# Nanobody substitutions against a Nocardiopsaceae immunity protein

The target is immunity protein 8 of a polymorphic toxin system from Nocardiopsaceae.

Target sequence: MSTFVIEKFTPEIHTLIIAPAGVCPDMRERWSYELFCDDRLIFAGSDLGSPSGVTEDEVAAHALLWLTLQPGDTDEEYFADYTPDQRAWCAENAETLSMCLYDENGSDVMDLSPYRVED

Starting nanobody, numbered sequentially along the chain: QVQLVESGGGLVQPRGSLRLSCAASGFTKRIESVSWYRQAPGKEREMVSTIYIFFTSNNYSDSVKGRFTISRDNAKNTVYLHMNSLKPEDTAVYYCNAELKRSSPWGQGTQVTVSS

The two are predicted to dock like this:
Amino acid sequence: MSTFVIEKFTPEIHTLIIAPAGVCPDMRERWSYELFCDDRLIFAGSDLGSPSGVTEDEVAAHALLWLTLQPGDTDEEYFADYTPDQRAWCAENAETLSMCLYDENGSDVMDLSPYRVED
Amino acid sequence: QVQLVESGGGLVQPRGSLRLSCAASGFTKRIESVSWYRQAPGKEREMVSTIYIFFTSNNYSDSVKGRFTISRDNAKNTVYLHMNSLKPEDTAVYYCNAELKRSSPWGQGTQVTVSS
């Protein structure tokens, strides 16, 4: 289990928690995730997948990429399950928080190791 | 919704090669991974290979490792399975499958037959 605390980019503090959630027969590893905005849980799930041998820091970056994608007109079916609170969070925070997925030159980062805190 | 269309199957001789294609359309931005599965008559469907979009890494079943290669062309939203050194045991219907947040769509399958 790894915890990531993001105090940059948004006025609120975001906390992302990543933990192992099992292994599928197809050799795919599964992960649980929880994303908090301050003390409020925004997203939780347990079916995030990865290959073997990746780190929790890399999985965290992957989770954040997924959670910060925003609904568009053509994408509404994929976001149909979002609650009103989740949609409001996305509209207000997702683009800005996604900035932690890029370095100072605008290149993609591979992990969230800068935000990892001790368990 | 994501739709997947396989192509490239056919009849080939042992030790031959084929390239299967899995073309994705629709909302492809949320694809976590694309996998090839195969199912021979009377057998369970088995994973052949998986490519993970974010991690840019690949998995292979032991039965195909070293002979098959999975790759992608981002511009075409297409995943390929390059099959080399084909054996009669590789005869099956090959399916592609994508994993997304809410769904795991499948293609309709393409037949690969390896026989002399």

All structures and outcomes here are computed predictions rather than measurements.

## 1. p.Phe27Trp + p.Tyr52Glu

Here p.Phe27Trp + p.Tyr52Glu is examined. The binder's Phe27, in CDR1, rests on target Asp75, Tyr78 and Phe79, and its Tyr52, in CDR2, lies against target Arg28, Ser50 and Pro51. Predicted binding is essentially unaffected, so the starting sequence remains the working design.

Trp27 finds no lasting contact, while Glu52 touches target Pro51 and forms a salt bridge with Arg28. That charge pair may offset the lost packing.

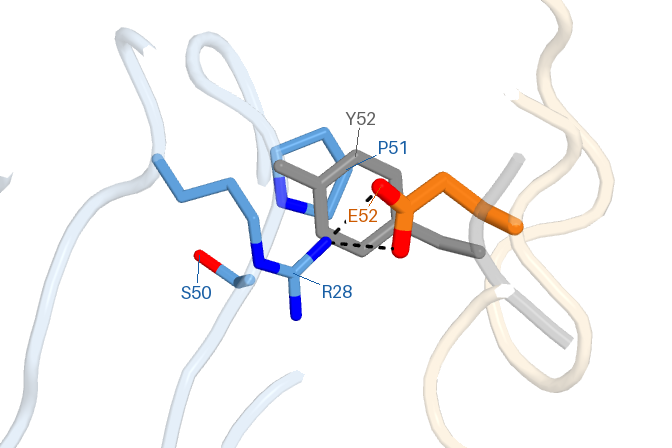
The p.Tyr52Glu site, with the old side chain in gray, the new one in orange, and target Arg28, Ser50 and Pro51 in blue. The close-ups each come from a single predicted structure, whose polar contacts are dashed; the text follows the consensus of the predictions, so the two can differ.

## 2. p.Arg102Phe

Arg102 in CDR3 forms a salt bridge with target Asp81, touches Tyr78 and hydrogen-bonds to the Glu77 backbone. If p.Arg102Phe is made, the binder is expected to bind about equally well, and the substitution is not kept.

Phe102 lies against target Asp81 and Tyr82. The arginine's polar bonds appear replaceable here.

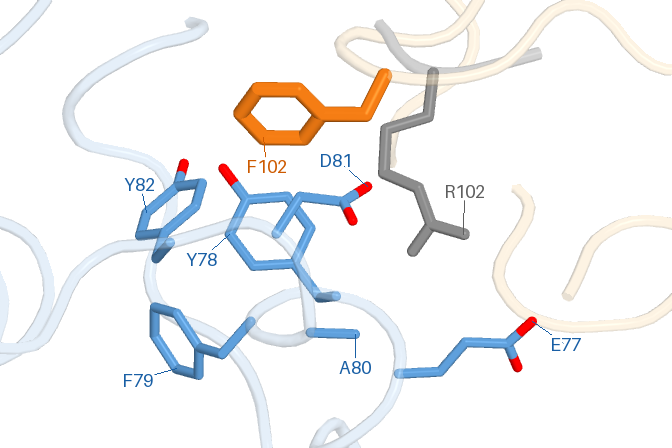
The p.Arg102Phe site beside target Glu77, Tyr78, Asp81 and Tyr82.

## 3. p.Arg30Met

Arg30 in CDR1 only grazes target Trp66, Leu69, Gln70 and Phe79. Introducing p.Arg30Met leaves predicted affinity about the same, and Arg30 stays.

Met30 settles against target Thr74 and Tyr78, but binder Phe27 and Leu100 both lose contact with that tyrosine. Packing seems to be redistributed with no net gain.

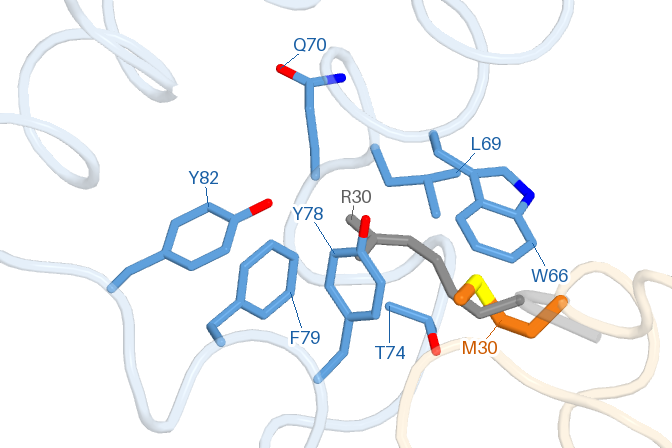
The p.Arg30Met site with target Trp66, Thr74, Tyr78 and Phe79.

## 4. p.Phe55Tyr + p.Glu99Asn

This mutant carries p.Phe55Tyr + p.Glu99Asn. Phe55 in CDR2 sits among target Ser50, Pro51, Val54, Glu58, Val59 and His62, and Glu99 in CDR3 forms a salt bridge with target Arg28. Predicted binding is greatly enhanced, and the mutant becomes the working design.

Tyr55 keeps much of the ring packing and adds a hydrogen bond to target His62. Asn99 still touches target Arg28, without the salt bridge. Binder Gln1 and Met47 gain contact with target Glu77 and Met27, respectively. The new hydrogen bond plausibly helps, but neither substitution can be credited alone.

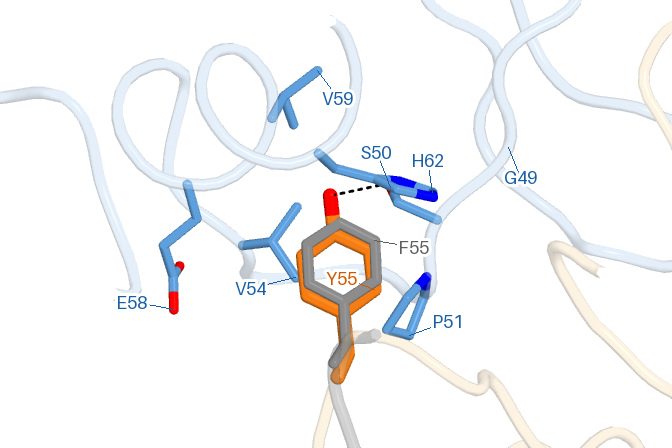
The p.Phe55Tyr site among target Ser50, Pro51, Val54 and His62.

## 5. p.Phe27Gly + p.Thr50His

In the working design, Phe27 only brushes target Asp73 and Asp75, and Thr50 in CDR2 just reaches target Arg28. With p.Phe27Gly + p.Thr50His, the binder is predicted to bind far worse, and both are dropped.

Neither new residue holds a contact, the binder shifts on the target, and its Glu32 loses a salt bridge to target Arg28. Glycine may loosen CDR1, or histidine may crowd its neighbours.

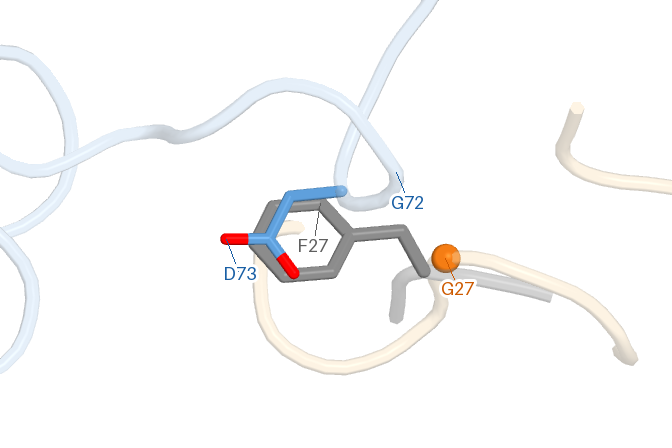
The p.Phe27Gly site near target Gly72 and Asp73, with the old binder laid onto the new pose.

## 6. p.Glu32Tyr

Glu32 in CDR1 pairs with the charge of target Arg28, hydrogen-bonds to the Gly49 backbone and touches Trp66. Introducing p.Glu32Tyr sharply decreases predicted affinity, so Glu32 stays.

Tyr32 hydrogen-bonds to target Arg28 and leans on His62 and Trp66, but the salt bridge and backbone bond are gone. This polar site apparently suits a compact carboxylate better than a bulky neutral ring.

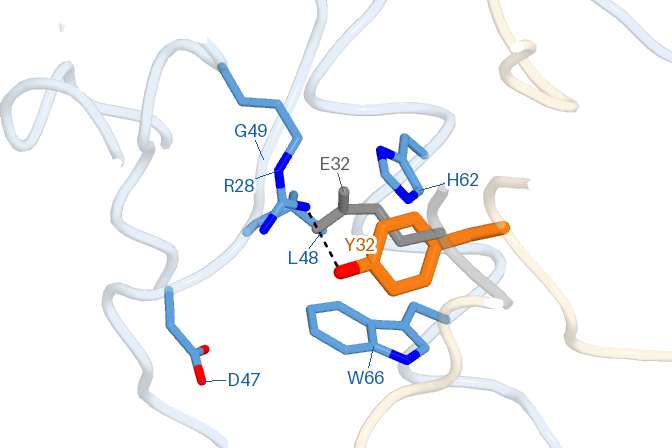
The p.Glu32Tyr site with target Arg28, Gly49, His62 and Trp66.

## 7. p.Phe27Leu + p.Tyr55Trp

Here p.Phe27Leu + p.Tyr55Trp is examined. Binder Phe27 skims target Asp73 and Asp75, while binder Tyr55 rests on target Ser50, Pro51 and Val54 and hydrogen-bonds to His62. Modelled binding is greatly diminished, and the working design stands.

The mutant cannot be placed reliably on the target, so no contacts explain the result. Tryptophan may simply be too large for the tyrosine's site.

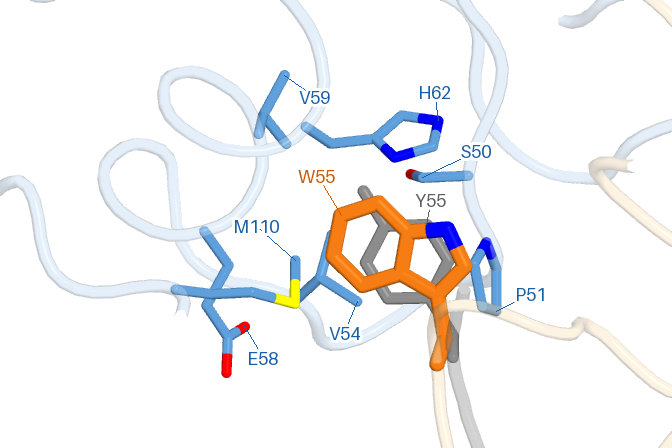
The p.Tyr55Trp site with target Pro51, Val54 and His62.

## 8. p.Tyr55Phe + p.Asn59His

In CDR2, Tyr55 hydrogen-bonds to target His62, and Asn59 lightly touches target Met27 and Pro51. If p.Tyr55Phe + p.Asn59His is made, the binder is expected to bind worse, so neither is kept.

Phe55 fills its original site without the hydrogen bond, and His59 has no stable partner. This fits a useful role for the tyrosine hydroxyl, though the histidine may share responsibility.

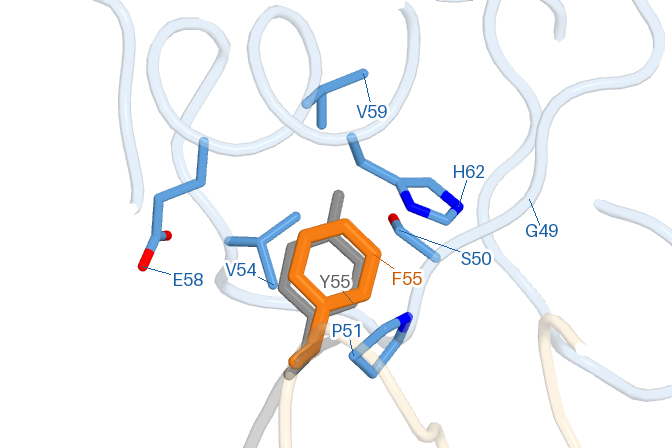
The p.Tyr55Phe site with target Pro51, Val54, Glu58 and His62.

## 9. p.Phe27Ala + p.Phe54Trp

Phe54 in CDR2 nestles against target Ala61, His62, Leu65 and Met110, whereas binder Phe27 hardly reaches target Asp73 and Asp75. Introducing p.Phe27Ala + p.Phe54Trp greatly decreases predicted affinity, and the pair is discarded.

Ala27 grazes target Asp75. Trp54 hydrogen-bonds to target His62 and keeps Leu65, but loses Ala61 and Met110. Binder Glu32 also loses its salt bridge. The larger ring may fit poorly, although this mutant cannot separate the two substitutions.

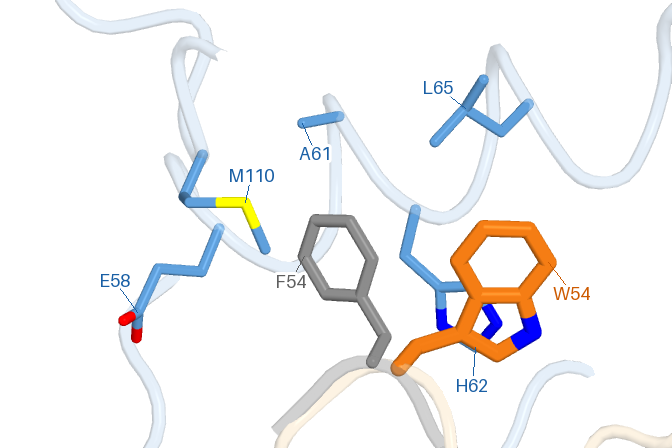
The p.Phe54Trp site with target Ala61, His62, Leu65 and Met110.

## 10. p.Tyr52Asp + p.Asn99Trp

This mutant combines p.Tyr52Asp + p.Asn99Trp. Both original binder residues touch target Arg28, and the tyrosine also covers target Ser50 and Pro51. Computed binding is much diminished, and neither substitution is retained.

Asp52 forms a salt bridge with target Arg28, Trp99 makes no persistent contact, and binder Glu32 loses its bond to target Gly49. Since an acid at position 52 is tolerated in mutant 1, the bulky tryptophan is a suspect, but aspartate is shorter than glutamate and the background differs.

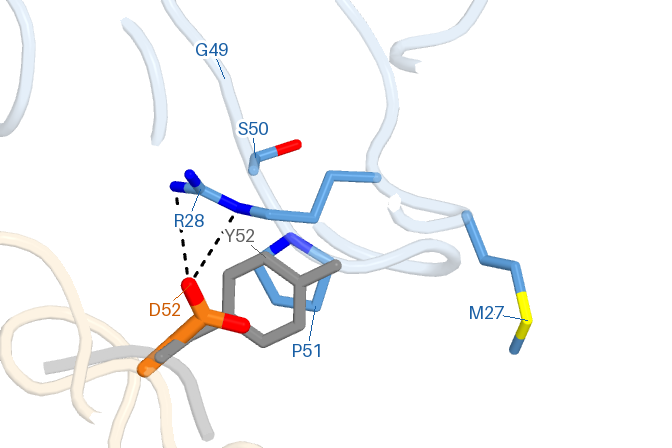
The p.Tyr52Asp site with target Arg28, Gly49, Ser50 and Pro51.

## 11. p.Arg30Leu + p.Tyr52Ala

Binder Arg30 now lies against target Trp66 and Tyr78, and binder Tyr52 against target Arg28, Ser50 and Pro51. With p.Arg30Leu + p.Tyr52Ala, binding is predicted to be far worse, and the working design is unchanged.

Leu30 meets target Thr74 and Tyr78, as methionine does without penalty in mutant 3. Ala52 reaches only target Pro51. Losing the ring with nothing to engage target Arg28 seems the likelier cause, though it is not isolated.

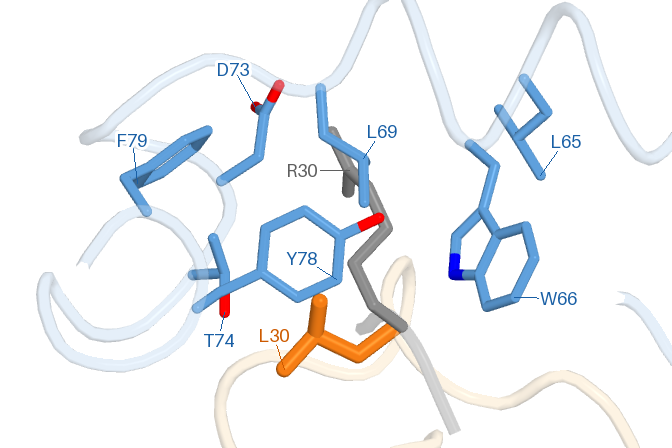
The p.Arg30Leu site with target Trp66, Thr74 and Tyr78.

## 12. p.Ser33Ala + p.Phe54Leu

Ser33 in CDR1 makes glancing contact with target Arg28, and binder Phe54 covers target Ala61, His62, Leu65 and Met110. Introducing p.Ser33Ala + p.Phe54Leu strongly decreases modelled affinity, so both are set aside.

Ala33 holds no contact, and Leu54 retains only target His62 and Leu65. Binder Glu32 loses its bonds to target Arg28 and Gly49. Hydrophobicity alone may be insufficient at position 54, or the serine may help position its neighbour Glu32.

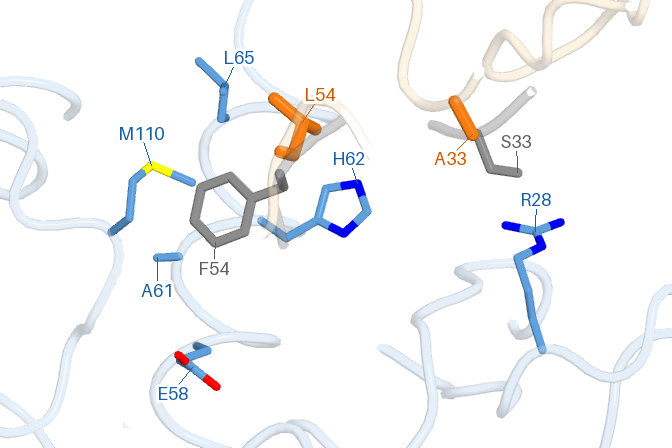
The p.Ser33Ala + p.Phe54Leu sites with target Arg28, Ala61, His62, Leu65 and Met110.

## 13. p.Phe54Trp

Here p.Phe54Trp is examined alone, replacing the ring that spans target Ala61, His62, Leu65 and Met110. Predicted binding is greatly diminished, and Phe54 stays.

Trp54 touches target His62 and Leu65 but again misses Ala61 and Met110. This substitution could therefore account for mutant 9 by itself. The largely nonpolar patch seems to match the shape of a phenyl ring better than that of an indole.

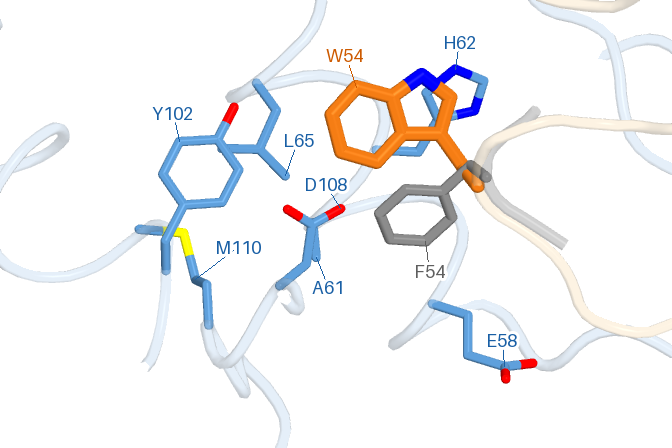
The p.Phe54Trp site with target Ala61, His62, Leu65, Tyr102 and Met110.

## 14. p.Phe54Pro + p.Asn99Glu

Binder Phe54 occupies the patch around target Leu65, and binder Asn99 touches target Arg28. If p.Phe54Pro + p.Asn99Glu is made, the binder is expected to bind far worse, and the pair is dropped.

Pro54 contacts only target His62, and the restored Glu99 does not recover its salt bridge. Proline removes the aromatic surface and may distort CDR2, but a cost from reverting position 99 cannot be excluded.

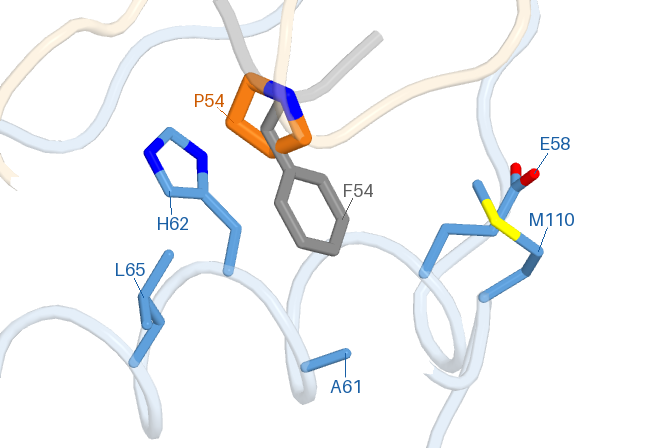
The p.Phe54Pro site with target Ala61, His62, Leu65 and Met110.

## 15. p.Phe27Ala + p.Arg102Tyr

Binder Phe27 brushes target Asp73 and Asp75, while binder Arg102 bonds to the target's Glu77 backbone and pairs with Asp81. Introducing p.Phe27Ala + p.Arg102Tyr leaves predicted affinity roughly unchanged, and the working design stands.

Ala27 just reaches target Asp75, and Tyr102 has no lasting contact. Both original side chains appear dispensable, in agreement with mutants 1 and 2.

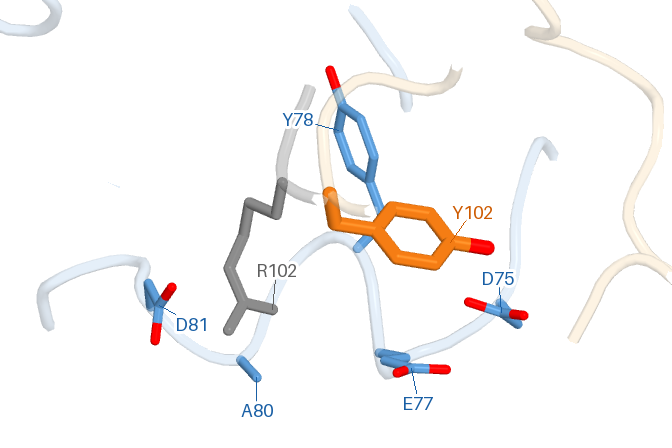
The p.Arg102Tyr site with target Glu77, Tyr78 and Asp81.

## 16. p.Phe27Trp + p.Tyr52Met

This mutant carries p.Phe27Trp + p.Tyr52Met. Binder Phe27 sits loosely by target Asp73 and Asp75, and binder Tyr52 covers target Arg28, Ser50 and Pro51. Modelled binding is sharply diminished, and neither substitution is kept.

Trp27 has no stable partner, while Met52 touches the same residues as the tyrosine. Binder Gln1 loses target Glu77, and binder Glu32 loses packing against target Gly49. The contacts explain little, but comparison with mutant 1 suggests that methionine lacks both a ring's flat face and a compensating charge.

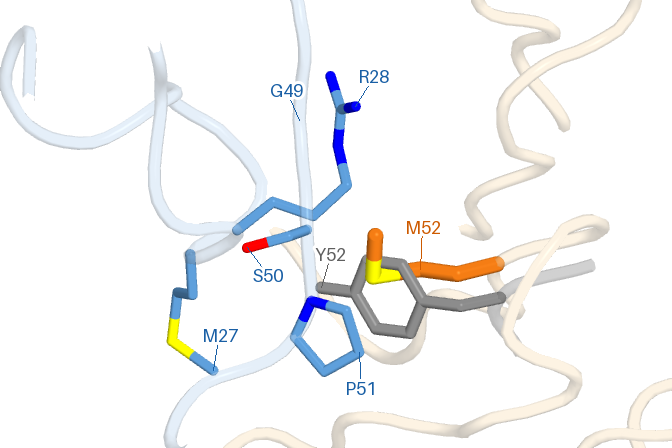
The p.Tyr52Met site with target Arg28, Ser50 and Pro51.

## 17. p.Arg30Phe + p.Phe54Asp

Binder Arg30 leans on target Trp66 and Tyr78, and binder Phe54 on target Ala61, His62, Leu65 and Met110. With p.Arg30Phe + p.Phe54Asp, the binder is predicted to bind far worse, and the pair is discarded.

No dependable arrangement of the complex emerges, so contacts cannot be assigned. Placing a charge on the nonpolar patch is a plausible cause, while the contribution of Phe30 is unknown.

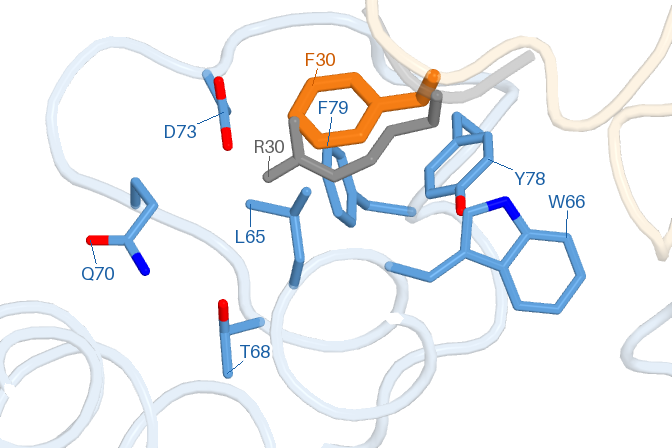
The p.Arg30Phe site near target Trp66, Tyr78 and Phe79, with the mutant laid onto the earlier design's pose.

## 18. p.Leu100Arg

Leu100 in CDR3 has only marginal contact with target Trp66. Introducing p.Leu100Arg increases predicted affinity, and this mutant becomes the working design.

Arg100 forms salt bridges with target Asp75 and Glu77, and binder Arg30 gains contact with target Phe79. The likely benefit is that a long, positive side chain reaches an acidic patch from a previously underused position.

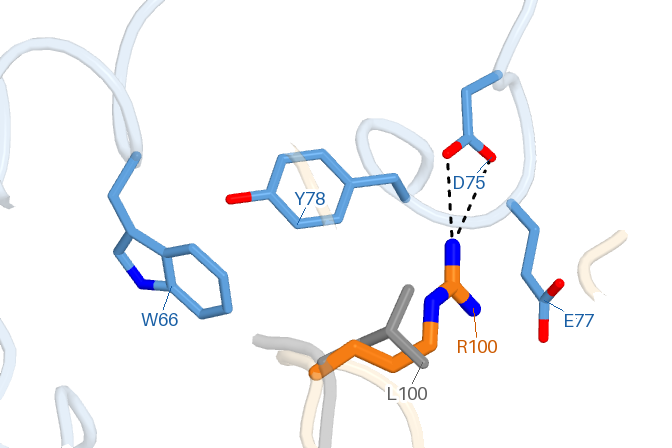
The p.Leu100Arg site with target Trp66, Asp75, Glu77 and Tyr78.

## 19. p.Glu32Gln + p.Lys101Arg

Here p.Glu32Gln + p.Lys101Arg is examined. Binder Glu32 bonds to target Arg28 and Gly49, while Lys101 in CDR3 lies along target Trp66 and Tyr78 and hydrogen-bonds to Tyr82. Predicted binding is diminished, and neither is carried forward.

Gln32 keeps the bond to the target's Gly49 backbone but loses the Arg28 salt bridge. Arg101 gains a salt bridge to target Asp81 and trades the Tyr82 hydrogen bond for one to the Tyr78 backbone. Lost charge at position 32 would fit mutant 6, although Arg101 may also contribute.

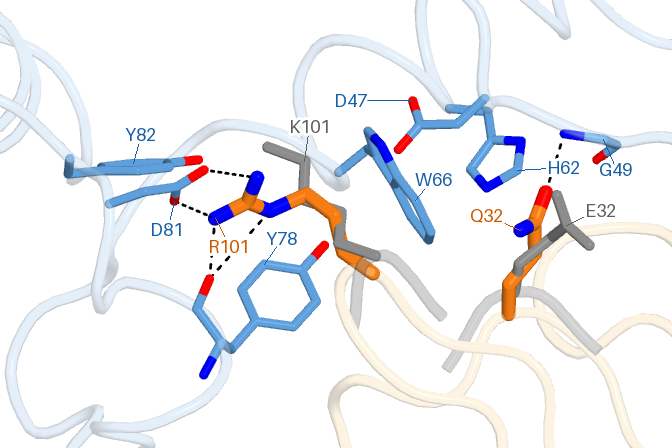
The p.Glu32Gln + p.Lys101Arg sites with target Gly49, Trp66, Tyr78, Asp81 and Tyr82.

## The resulting design and what the predictions favor

The best design overall is mutant 18, which carries p.Phe55Tyr + p.Glu99Asn + p.Leu100Arg. It is predicted to bind far better than the start, with moderate confidence in the modelled interface.

Final sequence: QVQLVESGGGLVQPRGSLRLSCAASGFTKRIESVSWYRQAPGKEREMVSTIYIFYTSNNYSDSVKGRFTISRDNAKNTVYLHMNSLKPEDTAVYYCNANRKRSSPWGQGTQVTVSS

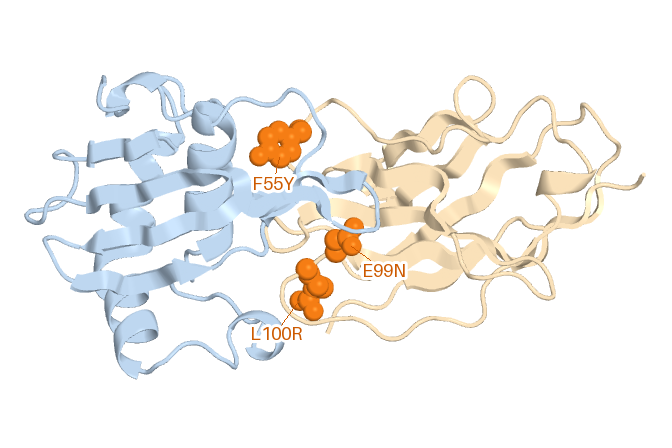
The whole final complex, with the target in pale blue, the binder in pale orange and side chains that differ from the start as orange spheres.

The predictions favor an aromatic CDR2. Binder Phe54 suits target Ala61, His62, Leu65 and Met110, and every mutant replacing it fares far worse. Binder Tyr55 combines packing with a hydrogen bond to target His62, though its benefit is never separated from that of binder Asn99. Tyrosine is also the safest choice at binder position 52, against target Arg28, Ser50 and Pro51, with glutamate tolerated in the starting background.

Around these rings, the predictions favor well-placed opposite charges: binder Glu32 against target Arg28, and binder Arg100 against target Asp75 and Glu77. Binder Lys101 lies along the target's Trp66 and Tyr78 but is never tested alone. Binder positions 27 and 102, and possibly 30, tolerate some variation.

The predictions argue against resizing or charging position 54, removing the acid at 32 and, less certainly, placing tryptophan at 55 or 99. New contacts seem to help most when the aromatic packing and the bonds of Glu32 stay intact.